Engineer: How does a helical minibinder hold a surface where charged side chains, small polar groups and hydrophobic patches lie side by side? The target is a G domain-containing protein from Bacillota.

Target sequence: MLNIRIGVVGNCVAGKSTLVTALRDKGYNAVNIPQEHSVSKKFWRRLTPDVIIYLRCTLETARQRRRIPWGQERLDEQWELLAEVREAAHIMILTDALTKEQVLAVAEQALSQYTQKEIN

The 68-residue starting binder: SMLEEMYERLTPRQKANYLLDKAVFEDFLVPYAKELRQEGYSEEETAEIVNKARRDVMLEYLSGYLAQ

In silico complex, binder last:
Amino acid sequence: MLNIRIGVVGNCVAGKSTLVTALRDKGYNAVNIPQEHSVSKKFWRRLTPDVIIYLRCTLETARQRRRIPWGQERLDEQWELLAEVREAAHIMILTDALTKEQVLAVAEQALSQYTQKEIN
Amino acid sequence: SMLEEMYERLTPRQKANYLLDKAVFEDFLVPYAKELRQEGYSEEETAEIVNKARRDVMLEYLSGYLAQ
């Protein structure tokens, strides 16, 4: 697998945009997969990710990160919409206690087992 | 519109990433709509689902960048 697509999924405010941007800056082929907004639990398959990173956070953390008008019921709905991709995920990151830099570091360390190293 | 106003508040780098996210998402809306029809949604239901998904996803992308 020389050029893998990394799919980033998770609940709203879990940090998907931040991680995808950071991975792209490092040269990865990363995509933000908005599965949490799809009535089809299989939407993520159409984006053909080779490796799936699942980010999650609690409502408390989401509220600390952003002024949001929704509550636990919305997160529970997203949890259900994400059920199939969660089962398929290769990497799970709980972002509640992590900085954006720590999330990137954890992601890169975990990704090393799925990427081929260049041979010099 | 609100989404357009949010977009204009992004930095140039954030705009570039948002446009990439949007392009990737839009490319898969056609097969998404087809899958919904195969799962039994009517044409009207599919259009509503796709339009709501588009609005919700664009709002989430823009909100994520503005929170950085």
């Amino acid at each position: 697998m020389l050029n893998i697509r990394i799919g980033v999924v998770g609940n709203c405010v879990a940090g998907k945009s931040t991680l995808v941007t950071a991975l792209r800056d490092k040269g990865y082929n990363a995509v933000n997969i908005p599965q949490e907004h799809s009535v089809s639990k299989k939407f993520w398959r159409r984006l053909t990710p080779d490796v799936i990173i699942y980010l999650r956070c609690t409502l408390e953390t989401a509220r600390q990160r952003r002024r949001i008008p929704w509550g636990q019921e919305r997160l529970d709905e997203q949890w259900e919409l994400l059920a199939e991709v969660r089962e398929a995920a290769h990497i799970m990151i709980l972002t509640d206690a992590l900085t954006k830099e720590q999330v990137l570091a954890v992601a890169e360390q975990a990704l090393s087992q799925y990427t081929q190293k260049e041979i010099n | 519109s609100m989404l357009e106003e949010m977009y204009e508040r992004l930095t140039p780098r954030q705009k570039a990433n948002y446009l990439l996210d949007k392009a990737v998402f839009e490319d898969f809306l056609v097969p998404y709509a087809k899958e919904l029809r195969q799962e039994g949604y009517s044409e009207e239901e599919t259009a509503e689902i796709v339009n709501k998904a588009r609005r919700d996803v664009m709002l989430e992308y823009l909100s994520g960048y503005l929170a950085q």

Analyst: It uses two helices. Its second helix meets target Arg24, Asp25, Phe43 and Arg46, while its third runs past target Pro34, His37 and Arg66. All structures and outcomes here are computed predictions, and real binding may differ.

Engineer: What does Phe28Tyr do in the binder's second helix?

Analyst: It ranks about the same, so the starting design remains the incumbent. The ring still rests against target Arg46 and Leu47, adding contact with Phe43 and a hydrogen bond to the Arg46 backbone. Why these bring no benefit is unclear.

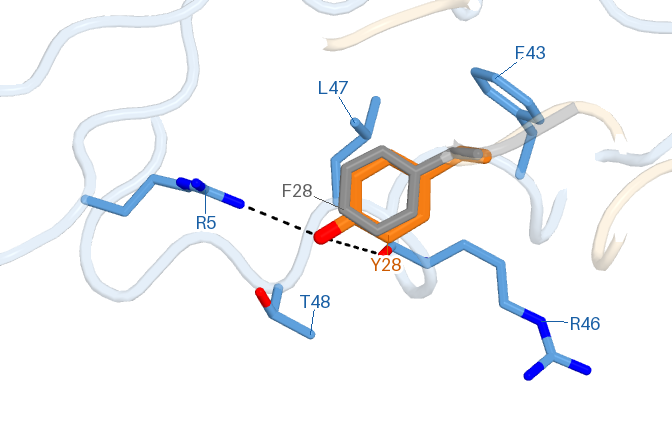
Phe28Tyr, with the old side chain gray, the new one orange, and target residues including Phe43, Arg46 and Leu47 blue. These views use one predicted model apiece and draw its polar contacts as dashes; some don't hold up in repeat predictions, and the text doesn't count them.

Engineer: And Asn17Arg, in the same helix?

Analyst: It ranks far worse. Asparagine hydrogen-bonds to target Arg24, whereas the variant cannot be placed reliably. A longer, positive side chain probably repels that arginine.

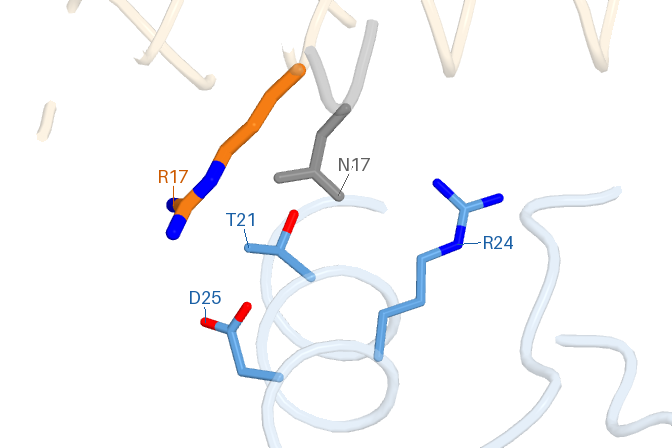
Asn17Arg beside target Thr21, Arg24 and Asp25.

Engineer: What about Leu20Glu, Asp21Tyr and Glu60Lys together?

Analyst: That variant comes out far behind in the prediction, with no dependable binding position. In the incumbent, Leu20 leans on target Arg24, while Asp21 and Glu60 form salt bridges with target Arg24 and Arg66, respectively. Losing those charge pairs plausibly hurts, but no single substitution can be blamed.

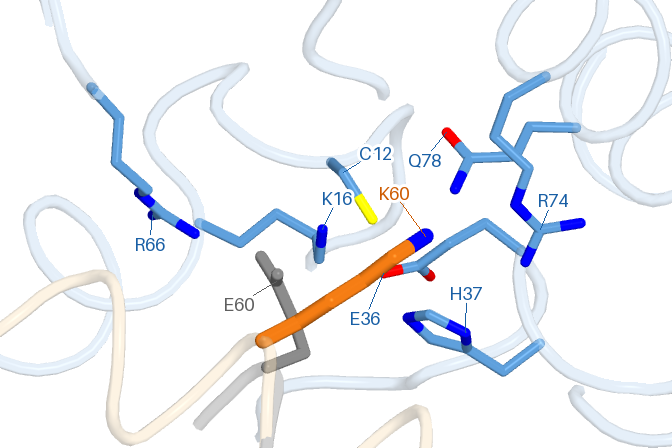
Glu60Lys overlaid on the earlier pose, near target Glu36, His37 and Arg66.

Engineer: How does Tyr41Lys fare, in a binder loop?

Analyst: It ranks better and becomes the incumbent. Tyrosine only grazes target Val39, and lysine makes no consistent contact. Binder Tyr32 also loses target Ser38, and binder Ile49 loses Val39, so the contacts do not explain the gain.

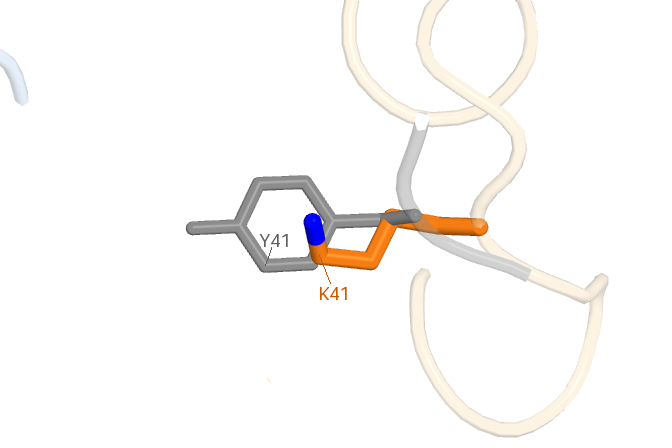
Tyr41Lys, with the old binder overlaid on the new pose and no target residue close enough to draw.

Engineer: Suppose it then takes Asn17Phe, Ala53Val and Ala67Tyr.

Analyst: It is expected to be a far weaker binder, and its placement is uncertain. Phenylalanine cannot keep Asn17's hydrogen bond to target Arg24. The alanines make little or no contact, though enlarging them could also contribute.

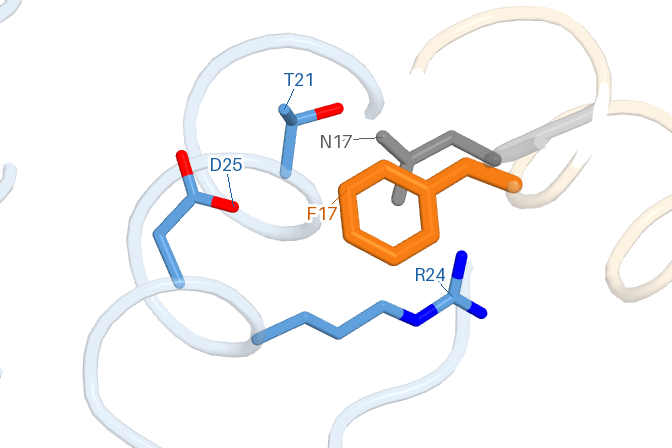
Asn17Phe near target Thr21, Arg24 and Asp25.

Engineer: And Asp21Tyr with Glu60Asn and Gln68Ser?

Analyst: This ranks far worse, with no convincing arrangement on the target. It removes the acid paired with target Arg24, alters the residue against target Cys12 and His37, and shortens a terminal side chain that makes only glancing contact. The lost salt bridge is a suspect, though not isolated.

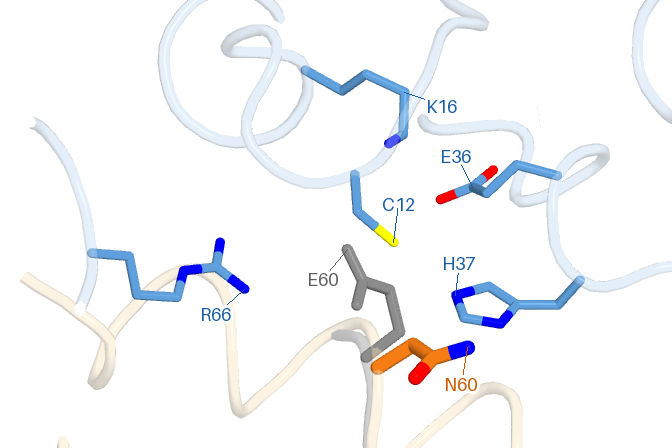
Glu60Asn overlaid on the earlier pose, near target Cys12, His37 and Arg66.

Engineer: What comes of Tyr32Leu, Tyr61Phe and Ser63Glu?

Analyst: They are predicted to impair binding. Binder position 32 shifts from target Ser40 to Val39, and Phe61 keeps its packing but loses the hydrogen bond to the backbone of target Asn32. New salt bridges, from Glu63 to target Arg66 and Glu60 to target Lys16, apparently fail to compensate.

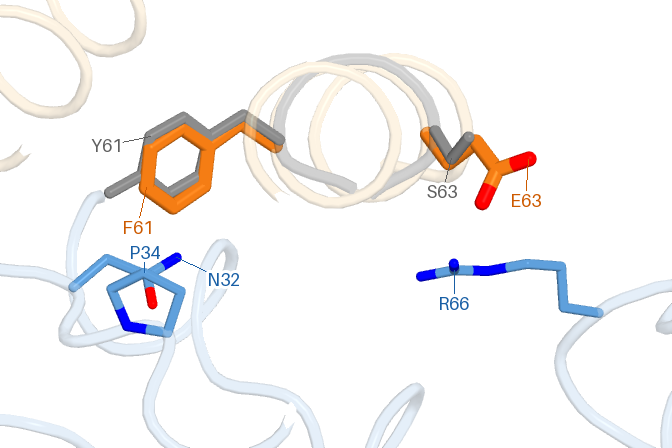
Tyr61Phe and Ser63Glu with target Asn32, Pro34 and Arg66.

Engineer: What about Val24Pro, Pro31Gln and Ala53Glu?

Analyst: That variant comes out far ahead in the prediction and is the new incumbent. Where alanine has no steady partner, Glu53 reaches from the third helix to hydrogen-bond with target Ser38 and the Val39 backbone. A carboxylate suits a loop offering hydroxyl and amide donors. Binder positions 24 and 31 loosen their contacts with target Leu47 and Arg46, while binder Asp21 gains a hydrogen bond to target Asn32. All three substitutions carry forward, with their shares of the gain unresolved.

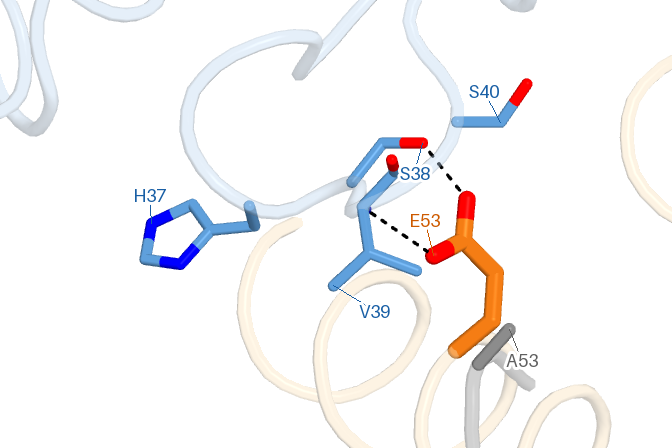
Ala53Glu beside target His37, Ser38, Val39 and Ser40.

Engineer: What happens with Glu53Asp?

Analyst: It ranks far worse. Aspartate keeps the charge but only brushes the target loop, losing both hydrogen bonds. Being one methylene shorter, it probably lacks the reach.

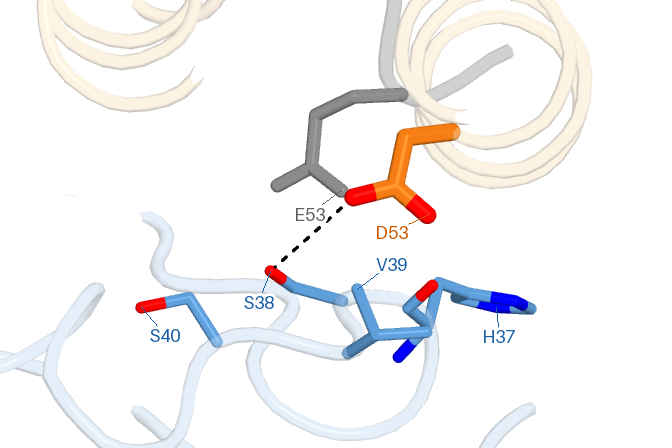
Glu53Asp beside target His37, Ser38 and Val39.

Engineer: And Glu53Phe?

Analyst: It is expected to be a much weaker binder. The ring lies against target His37, Ser38 and Phe43 but cannot reproduce glutamate's hydrogen bonds. Taken with aspartate, this suggests the position needs both length and an acceptor.

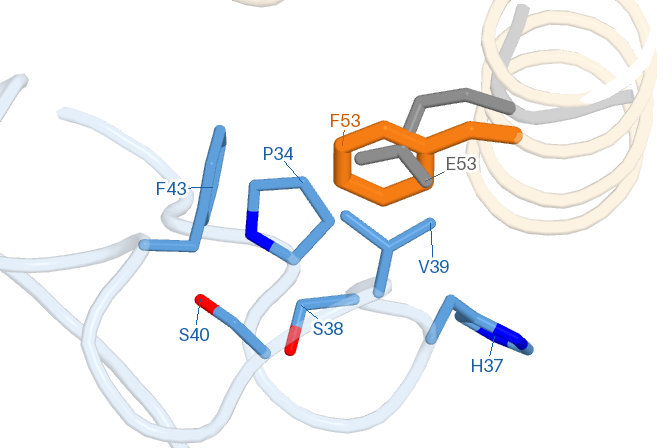
Glu53Phe among target His37, Ser38 and Phe43.

Engineer: How does Ser63Gly do, late in the third helix?

Analyst: It comes out behind in the prediction. Either residue only skims target Arg66, so contacts offer no explanation. Glycine's flexibility may destabilize the helix.

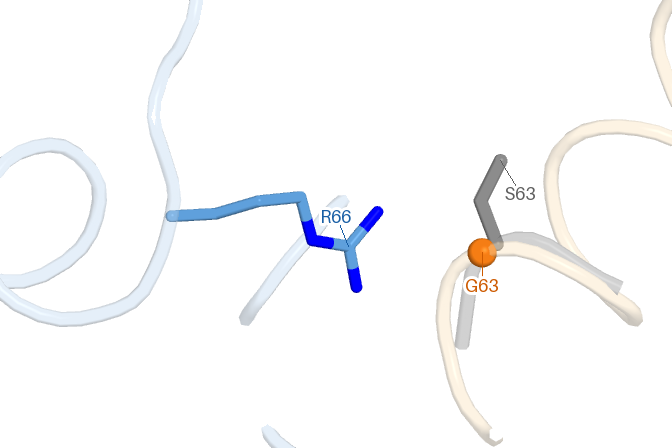
Ser63Gly near target Arg66.

Engineer: What of Arg13His, Asp21Glu and Phe28Gln?

Analyst: They rank far worse, leaving no trustworthy model of the complex. The incumbent's Arg13 pairs with target Asp25, its Asp21 with target Arg24, and its Phe28 covers target Ser40, Phe43 and Arg46. Disturbing any of these could be responsible.

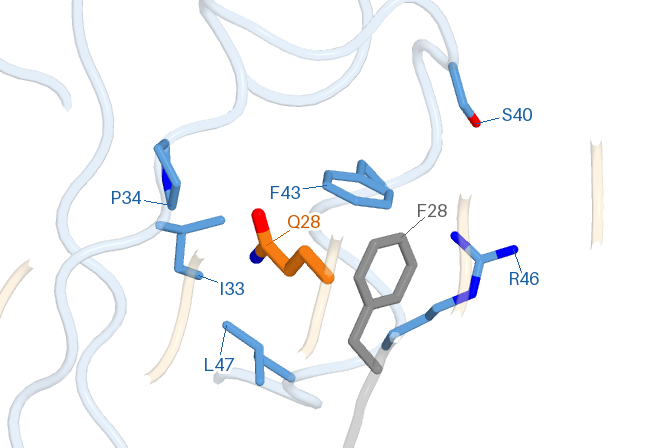
Phe28Gln with target Ser40, Phe43 and Arg46.

Engineer: And Asp21Leu, Glu53Ile and Gly64Ile?

Analyst: They are predicted to impair binding greatly, and the binder sits differently. Leu21 touches target Arg24 without a salt bridge, and Ile53 has no lasting contact. Ile64 gains packing against target Ser17, Thr18 and Thr21, which seems a poor exchange for the polar bonds.

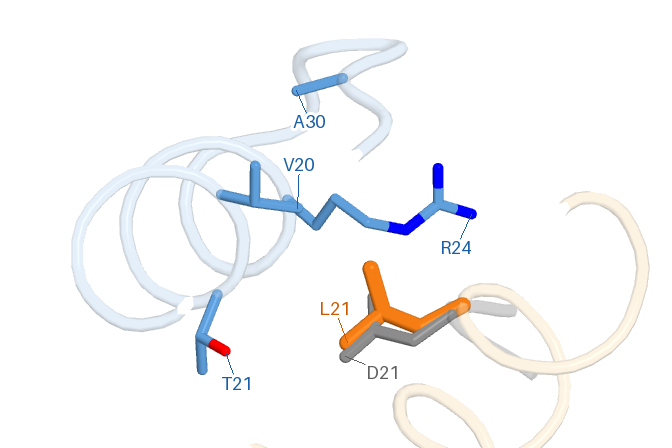
Asp21Leu near target Val20, Thr21 and Arg24, with the old binder overlaid on the new pose.

Engineer: What does Tyr32Phe do in the second helix?

Analyst: It is expected to give a stronger binder, which becomes the incumbent. The ring keeps target Ser40 and adds Val39, whose nonpolar side chain may prefer a neighbor without a hydroxyl. Leucine also reaches Val39, but its accompanying substitutions prevent a clean comparison.

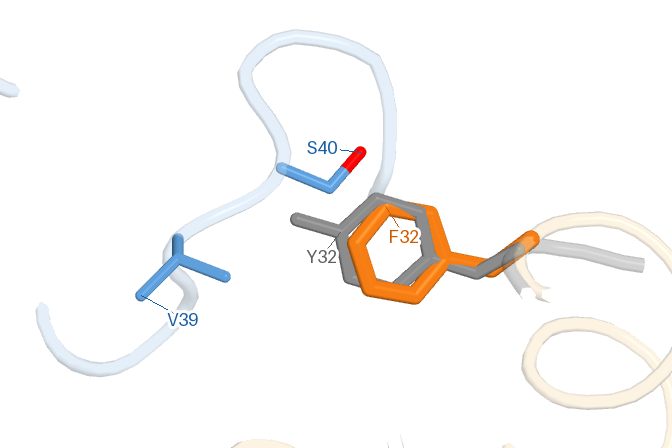
Tyr32Phe beside target Val39 and Ser40.

Engineer: And Glu35Gln, a turn further along?

Analyst: It ranks far worse. The salt bridge to target Arg46 disappears, the binder shifts, and glutamine hydrogen-bonds to target Arg5 instead. Since the side chains are similar in size, the charge probably helps set the binder's position.

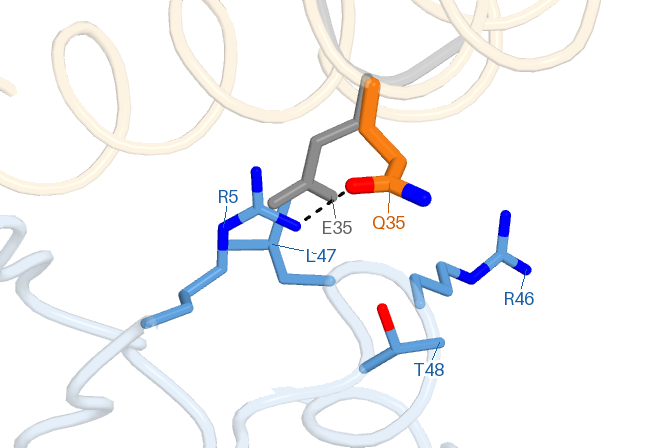
Glu35Gln near target Arg5 and Arg46, with the old binder overlaid on the new pose.

Engineer: How about Gly64Leu, in the third helix?

Analyst: It comes out far behind in the prediction. Leucine settles against target Ser17, which glycine hardly reaches, but binder Asp21 loses target Asn32 and binder Val57 loses target Pro34. Bulk here may pry other contacts apart, which would also fit the isoleucine variant.

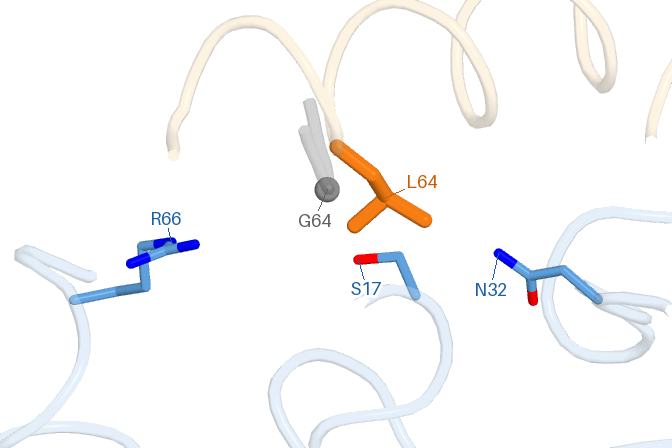
Gly64Leu with target Ser17, Asn32 and Arg66.

Engineer: Which design stands best overall?

Analyst: The one carrying Val24Pro, Pro31Gln, Tyr32Phe, Tyr41Lys and Ala53Glu. It ranks far better than the start, and its interface is predicted with confidence.

Its sequence: SMLEEMYERLTPRQKANYLLDKAPFEDFLVQFAKELRQEGKSEEETAEIVNKERRDVMLEYLSGYLAQ

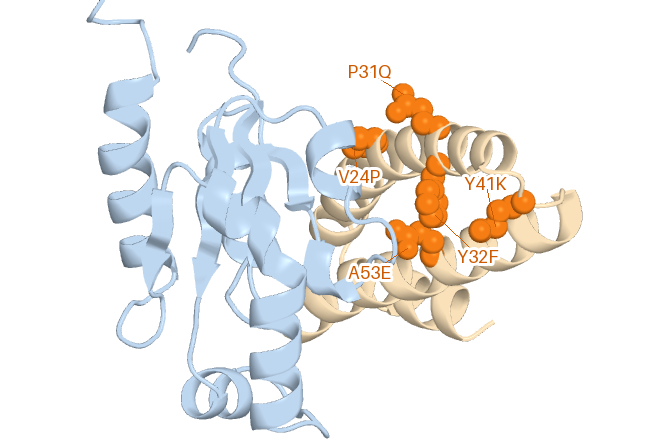
The final complex, with the target pale blue, the binder pale orange and the substituted side chains as orange spheres.

Engineer: So what does this target want from a binder?

Analyst: The predictions favor well-placed polar groups around an aromatic patch. Single substitutions support Glu53 for the target's Ser38 and Val39 loop, Glu35 for target Arg46, Asn17 for target Arg24, and Phe32 against target Val39 and Ser40. Binder Phe25 and Phe28 cover target Phe43, with tyrosine tolerated at 28 in the starting design. Binder Arg13, Asp21 and Glu60 supply salt bridges and Tyr61 a hydrogen bond to the target backbone, though their support comes only from combined substitutions.

The predictions disfavor a shorter or hydrophobic residue at binder position 53, loss of charge at 35, arginine at 17, glycine at 63 and bulk at 64. Extra contacts alone do not reliably improve a design's ranking.